Designing a minibinder against an Rrf2 family transcriptional regulator from Bacteroidota

Target sequence: MNARFQIAVHILTLLYHANGEVYSSDFISGSVNANPALIRKELSNLRKHGLIESKEGKTGGYTLSKSAGLITLADIYNAVKPASPLGLAKNQPHPECLVGKQVNKHISVLYQDIDHNITQQLDSITLADFGKKFA

Starting binder sequence: SNEADEEIEEFMEFIIDFAASGDLDDDDLEELFRELMKLMKRKGASDGEIKKRLLQVIDRLKEAGVSDKMIKKLKKMVNQ

Modelled complex:
Amino acid sequence: MNARFQIAVHILTLLYHANGEVYSSDFISGSVNANPALIRKELSNLRKHGLIESKEGKTGGYTLSKSAGLITLADIYNAVKPASPLGLAKNQPHPECLVGKQVNKHISVLYQDIDHNITQQLDSITLADFGKKFA
Amino acid sequence: SNEADEEIEEFMEFIIDFAASGDLDDDDLEELFRELMKLMKRKGASDGEIKKRLLQVIDRLKEAGVSDKMIKKLKKMVNQ
């Protein structure tokens, strides 16, 4: 989902500006202004991908797992990107057609190149670099 | 209202997108589905409308590759 990247960046930017303080899922949900259940699921996913840590207890919440200068926007993209950003057709092209017998292979190569370019561009930007824009 | 419909639609789209990306296990899917049901009730949707919309979500989850076992479980939740 395209919105997941923006929401994940929002969450991680909040945690960057927390400067080591622990933010609860309720606070994060309030800032994002999205349903708390959806935010809790995204937080679980970000933790699974090693971008955040949970802290236990009555004052529990979340922090970054490592320095914001060590997290790239590519790391965030990879944690939330769809399996096929531009989509895949479910039909099976006609195998005796010149175009039909080759289209899936050529689309696969094109999609791989596009994903590589997106990742490469995002890899040049750290969460710290992005987070400084909110000063 | 139109604002209530937008919030429900956004929640539906998030569930489907999480499922389609492979980021949603069966326990999480069940939890989010229950939260969607709660949201619709809080917004005043009738039982008939809730059932209709949940069955639409289930159809889209099946298209997104959710297992037949989980689809059957979700359908059972709609009919309770």

All structures and outcomes described here were computed, and none was measured in an experiment.

1. The first mutant was E7I/E63Q. Binder E7, in helix 1, had no steady contact with the target, and E63, in helix 3, only grazed target K90. The mutant came out behind the starting design in the prediction. I7 found no partner and Q63 still grazed K90, while binder L32 gained contact with target L38 and binder D23 lost contact with target N45. Removing a negative charge near K90 may have contributed.

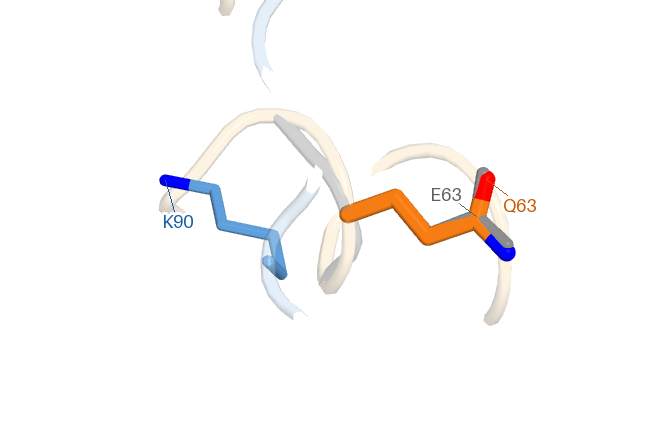
E63Q beside target K90, with the old side chain in gray, the new one in orange and target residues in blue. Each close-up shows one of several predicted models, with close polar atoms joined by dashes; the text goes by what most predictions agree on, which may be fewer bonds.

2. Next, again on the starting design, came E13L/F18L/L24F/L39R. F18 in helix 1 lay against target R4, K41 and E42, and loop residue L24 against target K41. E13 brushed target M1, and L39 in helix 2 had no stable partner. The calculation strongly disfavored this mutant and gave no reliable binding arrangement. Losing the broad ring across those long target side chains was a plausible cause, though any of the four changes could have mattered.

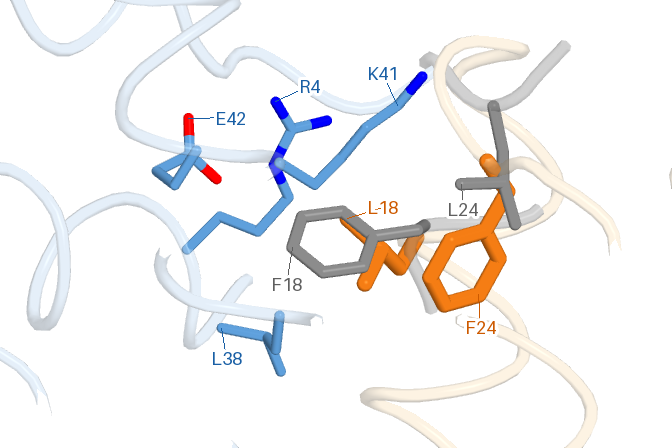
F18L and L24F, with target R4, L38, K41 and E42.

3. D17P/L24M altered a helix 1 aspartate that skimmed target M1 and the loop leucine resting on target K41. Predicted affinity decreased. P17 sat against target N2, but M24 did not maintain the K41 contact. Proline lacks a backbone NH and tends to distort helices, so either change might have been costly.

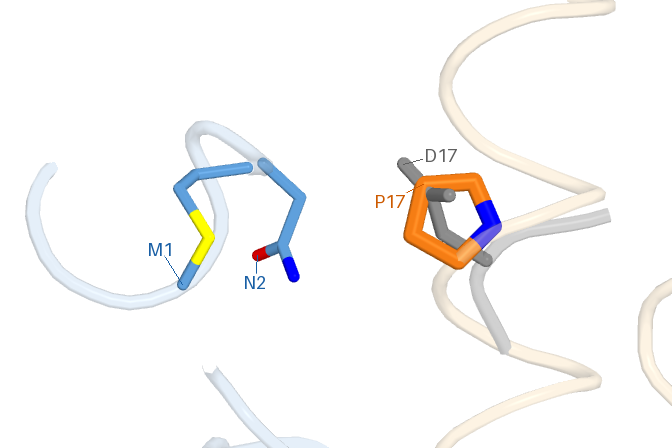
D17P near target M1 and N2.

4. In F11K/E35L, the residues replaced were F11 in helix 1, which covered target N35 and L38, and E35 in helix 2, which leaned on target A37. The result was a large predicted loss, and the binder could not be placed with confidence. A charged lysine was probably a poor substitute for an aromatic ring over a leucine.

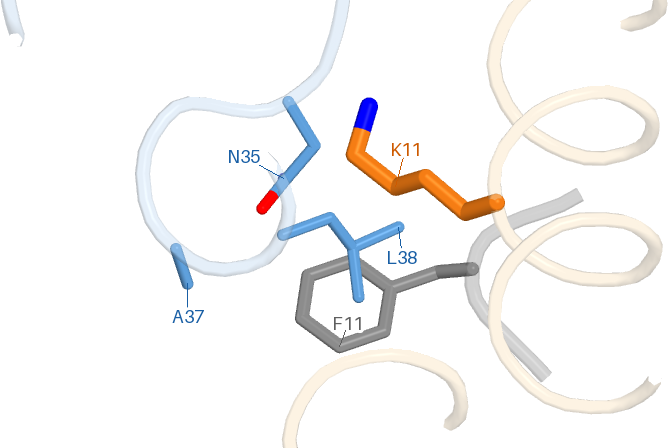
F11K with target N35, A37 and L38.

5. E7L/F11P/F14Y/D28Y changed the noncontacting E7 and three interface residues. F11 met target N35 and L38, F14 met target R4, I7 and L38, and D28 in helix 2 formed a salt bridge with target K41. This mutant fell far behind in the prediction, leaving no trustworthy complex to inspect. A proline within helix 1 and the removal of a charge pair were both reasonable suspects. The starting design remained the best design so far.

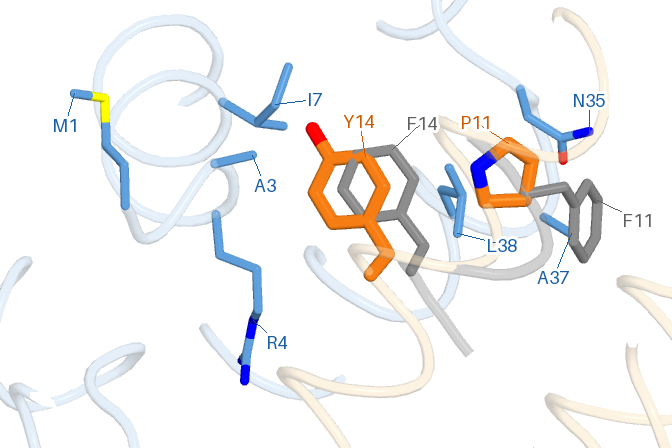
F14Y and F11P among target residues including R4, I7, N35 and L38.

6. E10Q/A64H involved positions in helices 1 and 3, neither in steady contact with the target. It outperformed the starting design in silico, and both changes were kept. Q10 just reached target L38, while H64 had no partner. Elsewhere, binder A20 gained a backbone-to-backbone hydrogen bond with target A83, and binder S21 gained a hydrogen bond to the backbone of target V80. The benefit may have come indirectly, through a small adjustment in how helix 1 sat.

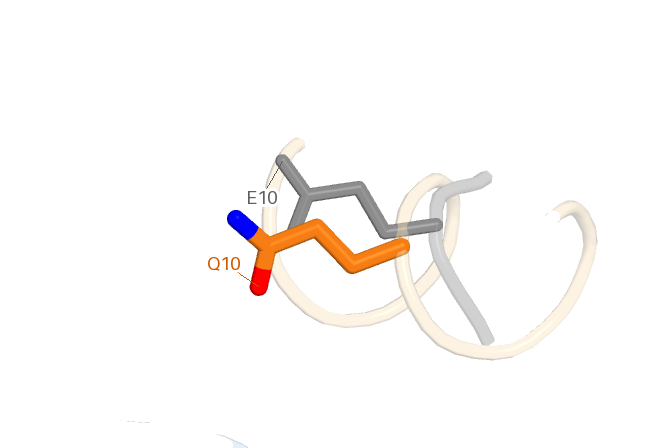
E10Q, with no target residue near enough to be drawn.

7. F14V/S21A made two helix 1 side chains smaller. F14 had rested on target I7 and L38, while S21 hydrogen-bonded to target R4 and to the backbone of target V80 and K81. The calculation favored the pair, which became the best design so far. V14 retained the L38 contact, and A21 lightly touched target R4 and the V80 to A83 stretch. These reduced contacts did not explain the gain, although smaller residues may have let the helix settle more comfortably.

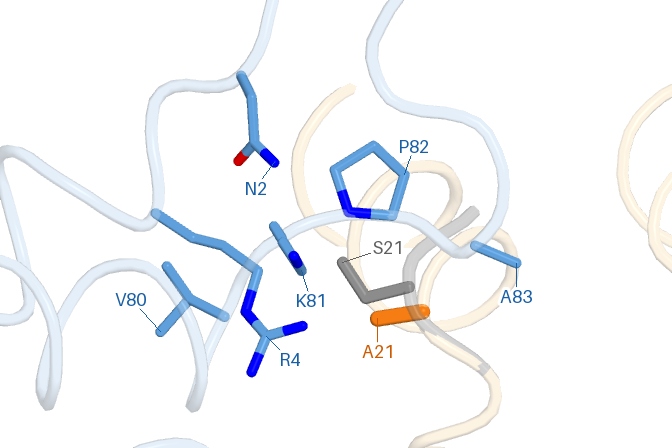
S21A with target N2, R4, V80, K81, P82 and A83.

8. D17E/D23Q lengthened two side chains. D17 had contacted target N2 and R4 and hydrogen-bonded to the backbone of target A3. D23, in the loop, had a salt bridge with target R4 and a hydrogen bond from its own backbone to target K41. Predicted affinity increased, and both changes were carried forward. E17 bonded to the backbone of both A3 and R4. Q23 kept the K41 bond and hydrogen-bonded to target R4, N45 and the A79 backbone. Extra reach probably helped, though the credit could not be divided between them.

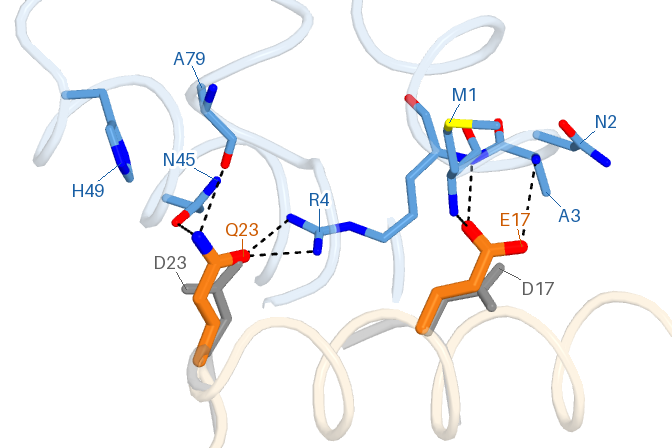
D23Q and D17E with target residues including A3, R4, N45 and A79.

9. F18D/E35L replaced the ring lying on target R4, K41 and E42, along with the glutamate touching target A37. The mutant underperformed badly in silico and yielded no dependable model of the complex. Aspartate might look suited to a nearby arginine and lysine, but it offered little surface for their hydrocarbon stems and may have been repelled by E42. The share due to E35L was unknown.

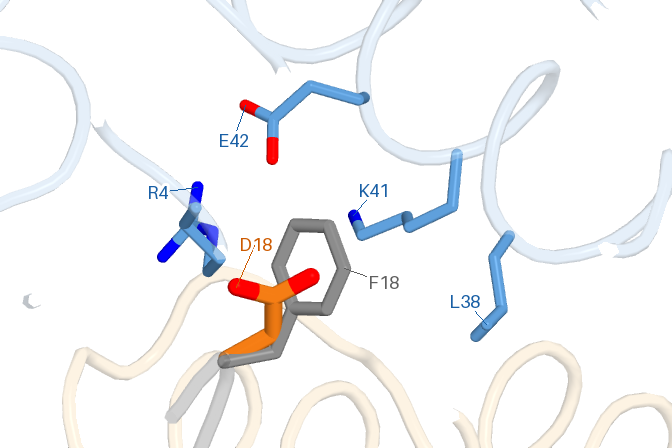
F18D with target R4, L38, K41 and E42.

10. F11E/A21E put acids where F11 covered target N35 and L38 and where A21 grazed target R4 and V80 to A83. Predicted affinity decreased sharply. E11 hydrogen-bonded to N35 and E21 formed a salt bridge with R4, but the binder shifted, and its E17 traded both bonds to the target backbone for another salt bridge with R4. The new polar contacts apparently did not make up for the arrangement they displaced.

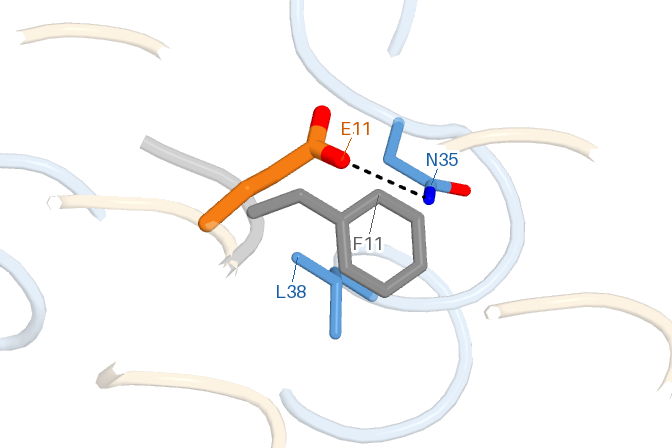
F11E beside target N35 and L38.

11. E17K/F18L reversed the charge of the residue bonded to the backbone of target A3 and R4, and trimmed the one spanning target R4, K41 and E42. A large predicted loss followed, with no credible placement of the binder. Lysine cannot accept hydrogen bonds from backbone NH groups and may have been repelled by R4, while leucine offered less surface than the ring.

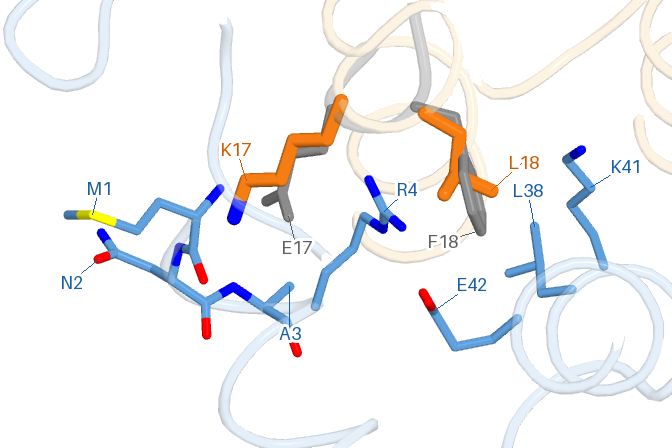
F18L and E17K with target residues including A3, R4, K41 and E42.

12. Before V14E/A20D, V14 nestled against target R4 and L38, and A20 shared a backbone hydrogen bond with target A83. The mutant was heavily disfavored by the calculation, and its position on the target was uncertain. Burying a carboxylate beside L38 was a likely penalty. The A20 bond needed no particular side chain, but aspartate could have disturbed that close approach.

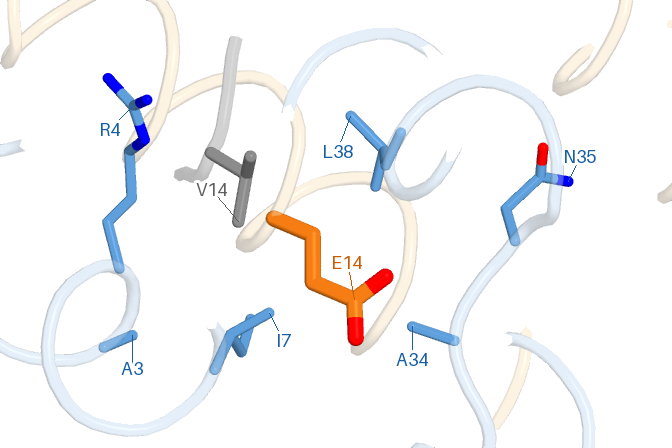
V14E with target A3, R4, I7, A34, N35 and L38.

13. E17F/L32Y introduced two aromatic rings. E17 had held the backbone of target A3 and R4, and L32 in helix 2 had touched target A37. The pair came out far behind in the prediction, without a convincing docked structure. Phenylalanine could not reproduce the glutamate's hydrogen bonds, and tyrosine may have been too bulky next to A37.

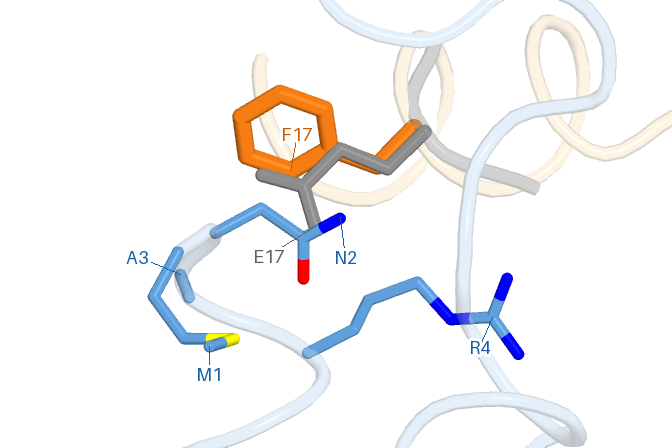
E17F with target M1, N2, A3 and R4.

14. E17K/F18M/D28P/E63H changed all three helices. E17 had bonded to target A3 and R4, F18 lay across target R4, K41 and E42, D28 paired with target K41, and E63 brushed target K90. Predicted affinity fell steeply, and the model was too uncertain for contacts to be read. Removing three acids near basic target residues probably hurt, as might the lost ring or the proline in helix 2.

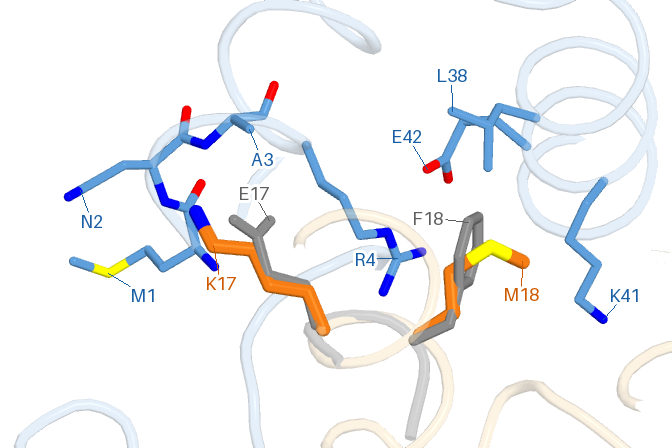
F18M and E17K with target residues including A3, R4, K41 and E42.

15. A4Y/I15M/L55F/V57Q altered the N-terminal loop, helix 1 and two sites in helix 3, none of which consistently touched the target. It came out ahead of mutant 8 in the prediction and became the best design so far. The new residues made no steady target contacts either, so the interface offered no direct explanation. An effect on the binder's own fold was possible.

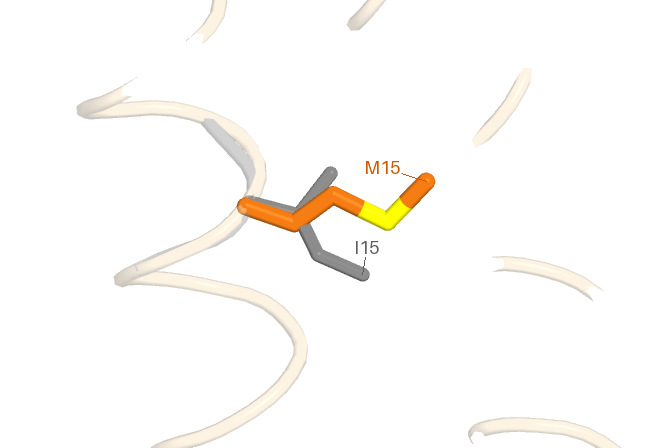
I15M, with no target residue close enough to show.

16. F18Y/D28T added a hydroxyl to the ring on target R4, K41 and E42 and removed the charge paired with target K41. The calculation disfavored it. Y18 preserved the ring's contacts and added hydrogen bonds to the side chain and backbone of E42, whereas T28 touched K41 without a salt bridge. Losing that charge pair, or stripping water from the hydroxyl, may have outweighed the new bonds.

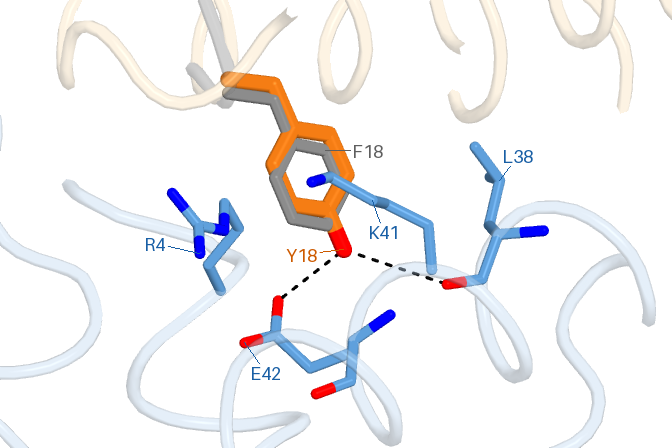
F18Y with target R4, L38, K41 and E42.

17. E17F/D28H replaced the acid bonded to the backbone of target A3 and R4 and the acid paired with target K41. This was a large predicted loss. F17 still lay against target N2, A3 and R4, and H28 against K41, but the hydrogen bonds and salt bridge were gone. Binder V14 also lost contact with R4, and binder E63 lost a salt bridge it had by then formed with target K90. Filling the space seemed insufficient without the polar interactions.

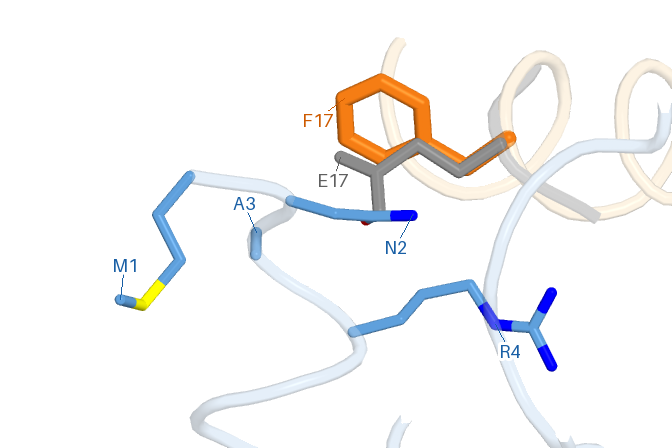
E17F beside target M1, N2, A3 and R4.

18. In V14I/Q23D/L29G/F55L, V14 had touched target R4 and L38, and Q23 had hydrogen-bonded to target R4, K41, N45 and A79. Binder L29 and F55 had no regular target partners. Predicted affinity was essentially unchanged, and the changes were not kept. I14 contacted L38 alone, while D23 restored the R4 salt bridge and retained the K41 bond but gave up N45 and A79. Position 23 seemed to accept either solution, unless the other changes masked a difference.

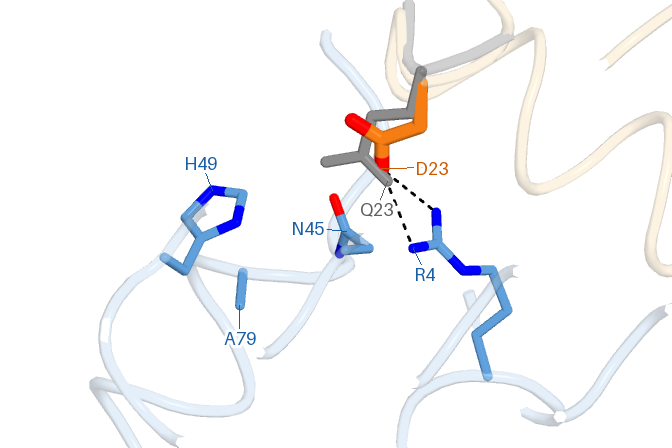
Q23D with target R4, N45, H49 and A79.

19. E13L/E35Y replaced two glutamates, E13 having no steady target contact and E35 resting on target A37. The mutant underperformed in silico. L13 found no partner, while Y35 touched target N35 as well as A37. The added contact did not account for the loss, though less negative charge facing a fairly basic site might have.

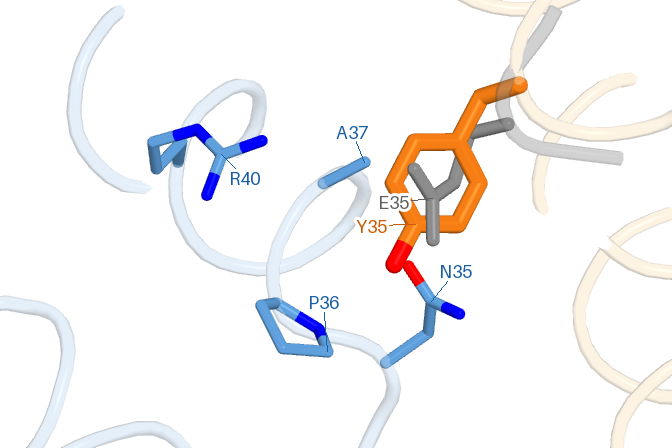
E35Y with target N35, P36, A37 and R40.

The best design overall was mutant 15, which came out far ahead of the start in the prediction and had a confidently modelled interface. It carried A4Y/E10Q/F14V/I15M/D17E/S21A/D23Q/L55F/V57Q/A64H.

Final binder sequence: SNEYDEEIEQFMEVMIEFAAAGQLDDDDLEELFRELMKLMKRKGASDGEIKKRLFQQIDRLKEHGVSDKMIKKLKKMVNQ

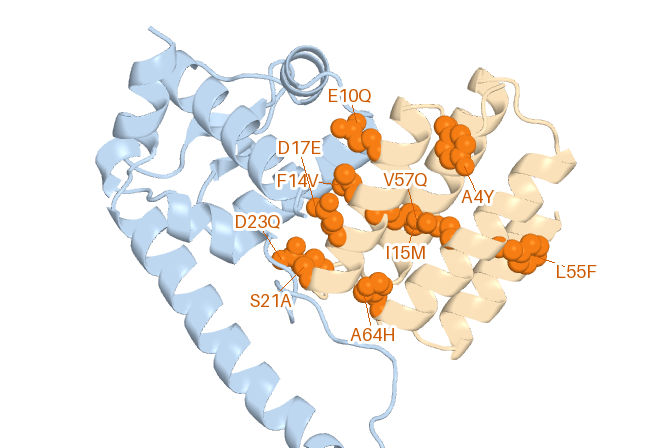
The whole final complex, with the target in pale blue, the binder in pale orange and side chains that differ from the start as orange spheres.

Taken together, the predictions favored a nonpolar face on helix 1, bordered by well-placed polar groups. That face used phenylalanine at binder position 11 over target N35, A37 and L38, a compact aliphatic residue at 14 against target R4 and L38, and phenylalanine at 18 across target R4, K41 and E42. Alanines at 20 and 21 suited the close approach to the target loop around A83, and binder L32 and E35 rested on target A37.

Among the polar positions, the calculation favored glutamate at binder position 17 to reach the backbone of target A3 and R4, aspartate at 28 for target K41, and glutamine or aspartate at 23 for target R4. Binder E63 added a salt bridge with target K90.

The predictions disfavored mutants that put charge at binder positions 11, 14 or 18, acids at 20 or 21, or proline in the contacting helices, as well as those that removed the acids at 17 or 28. Every mutant combined changes, so these preferences for single positions were inferences. New contacts alone did not ensure a predicted gain, particularly when they came at the expense of the E17 hydrogen bonds or the D28 salt bridge.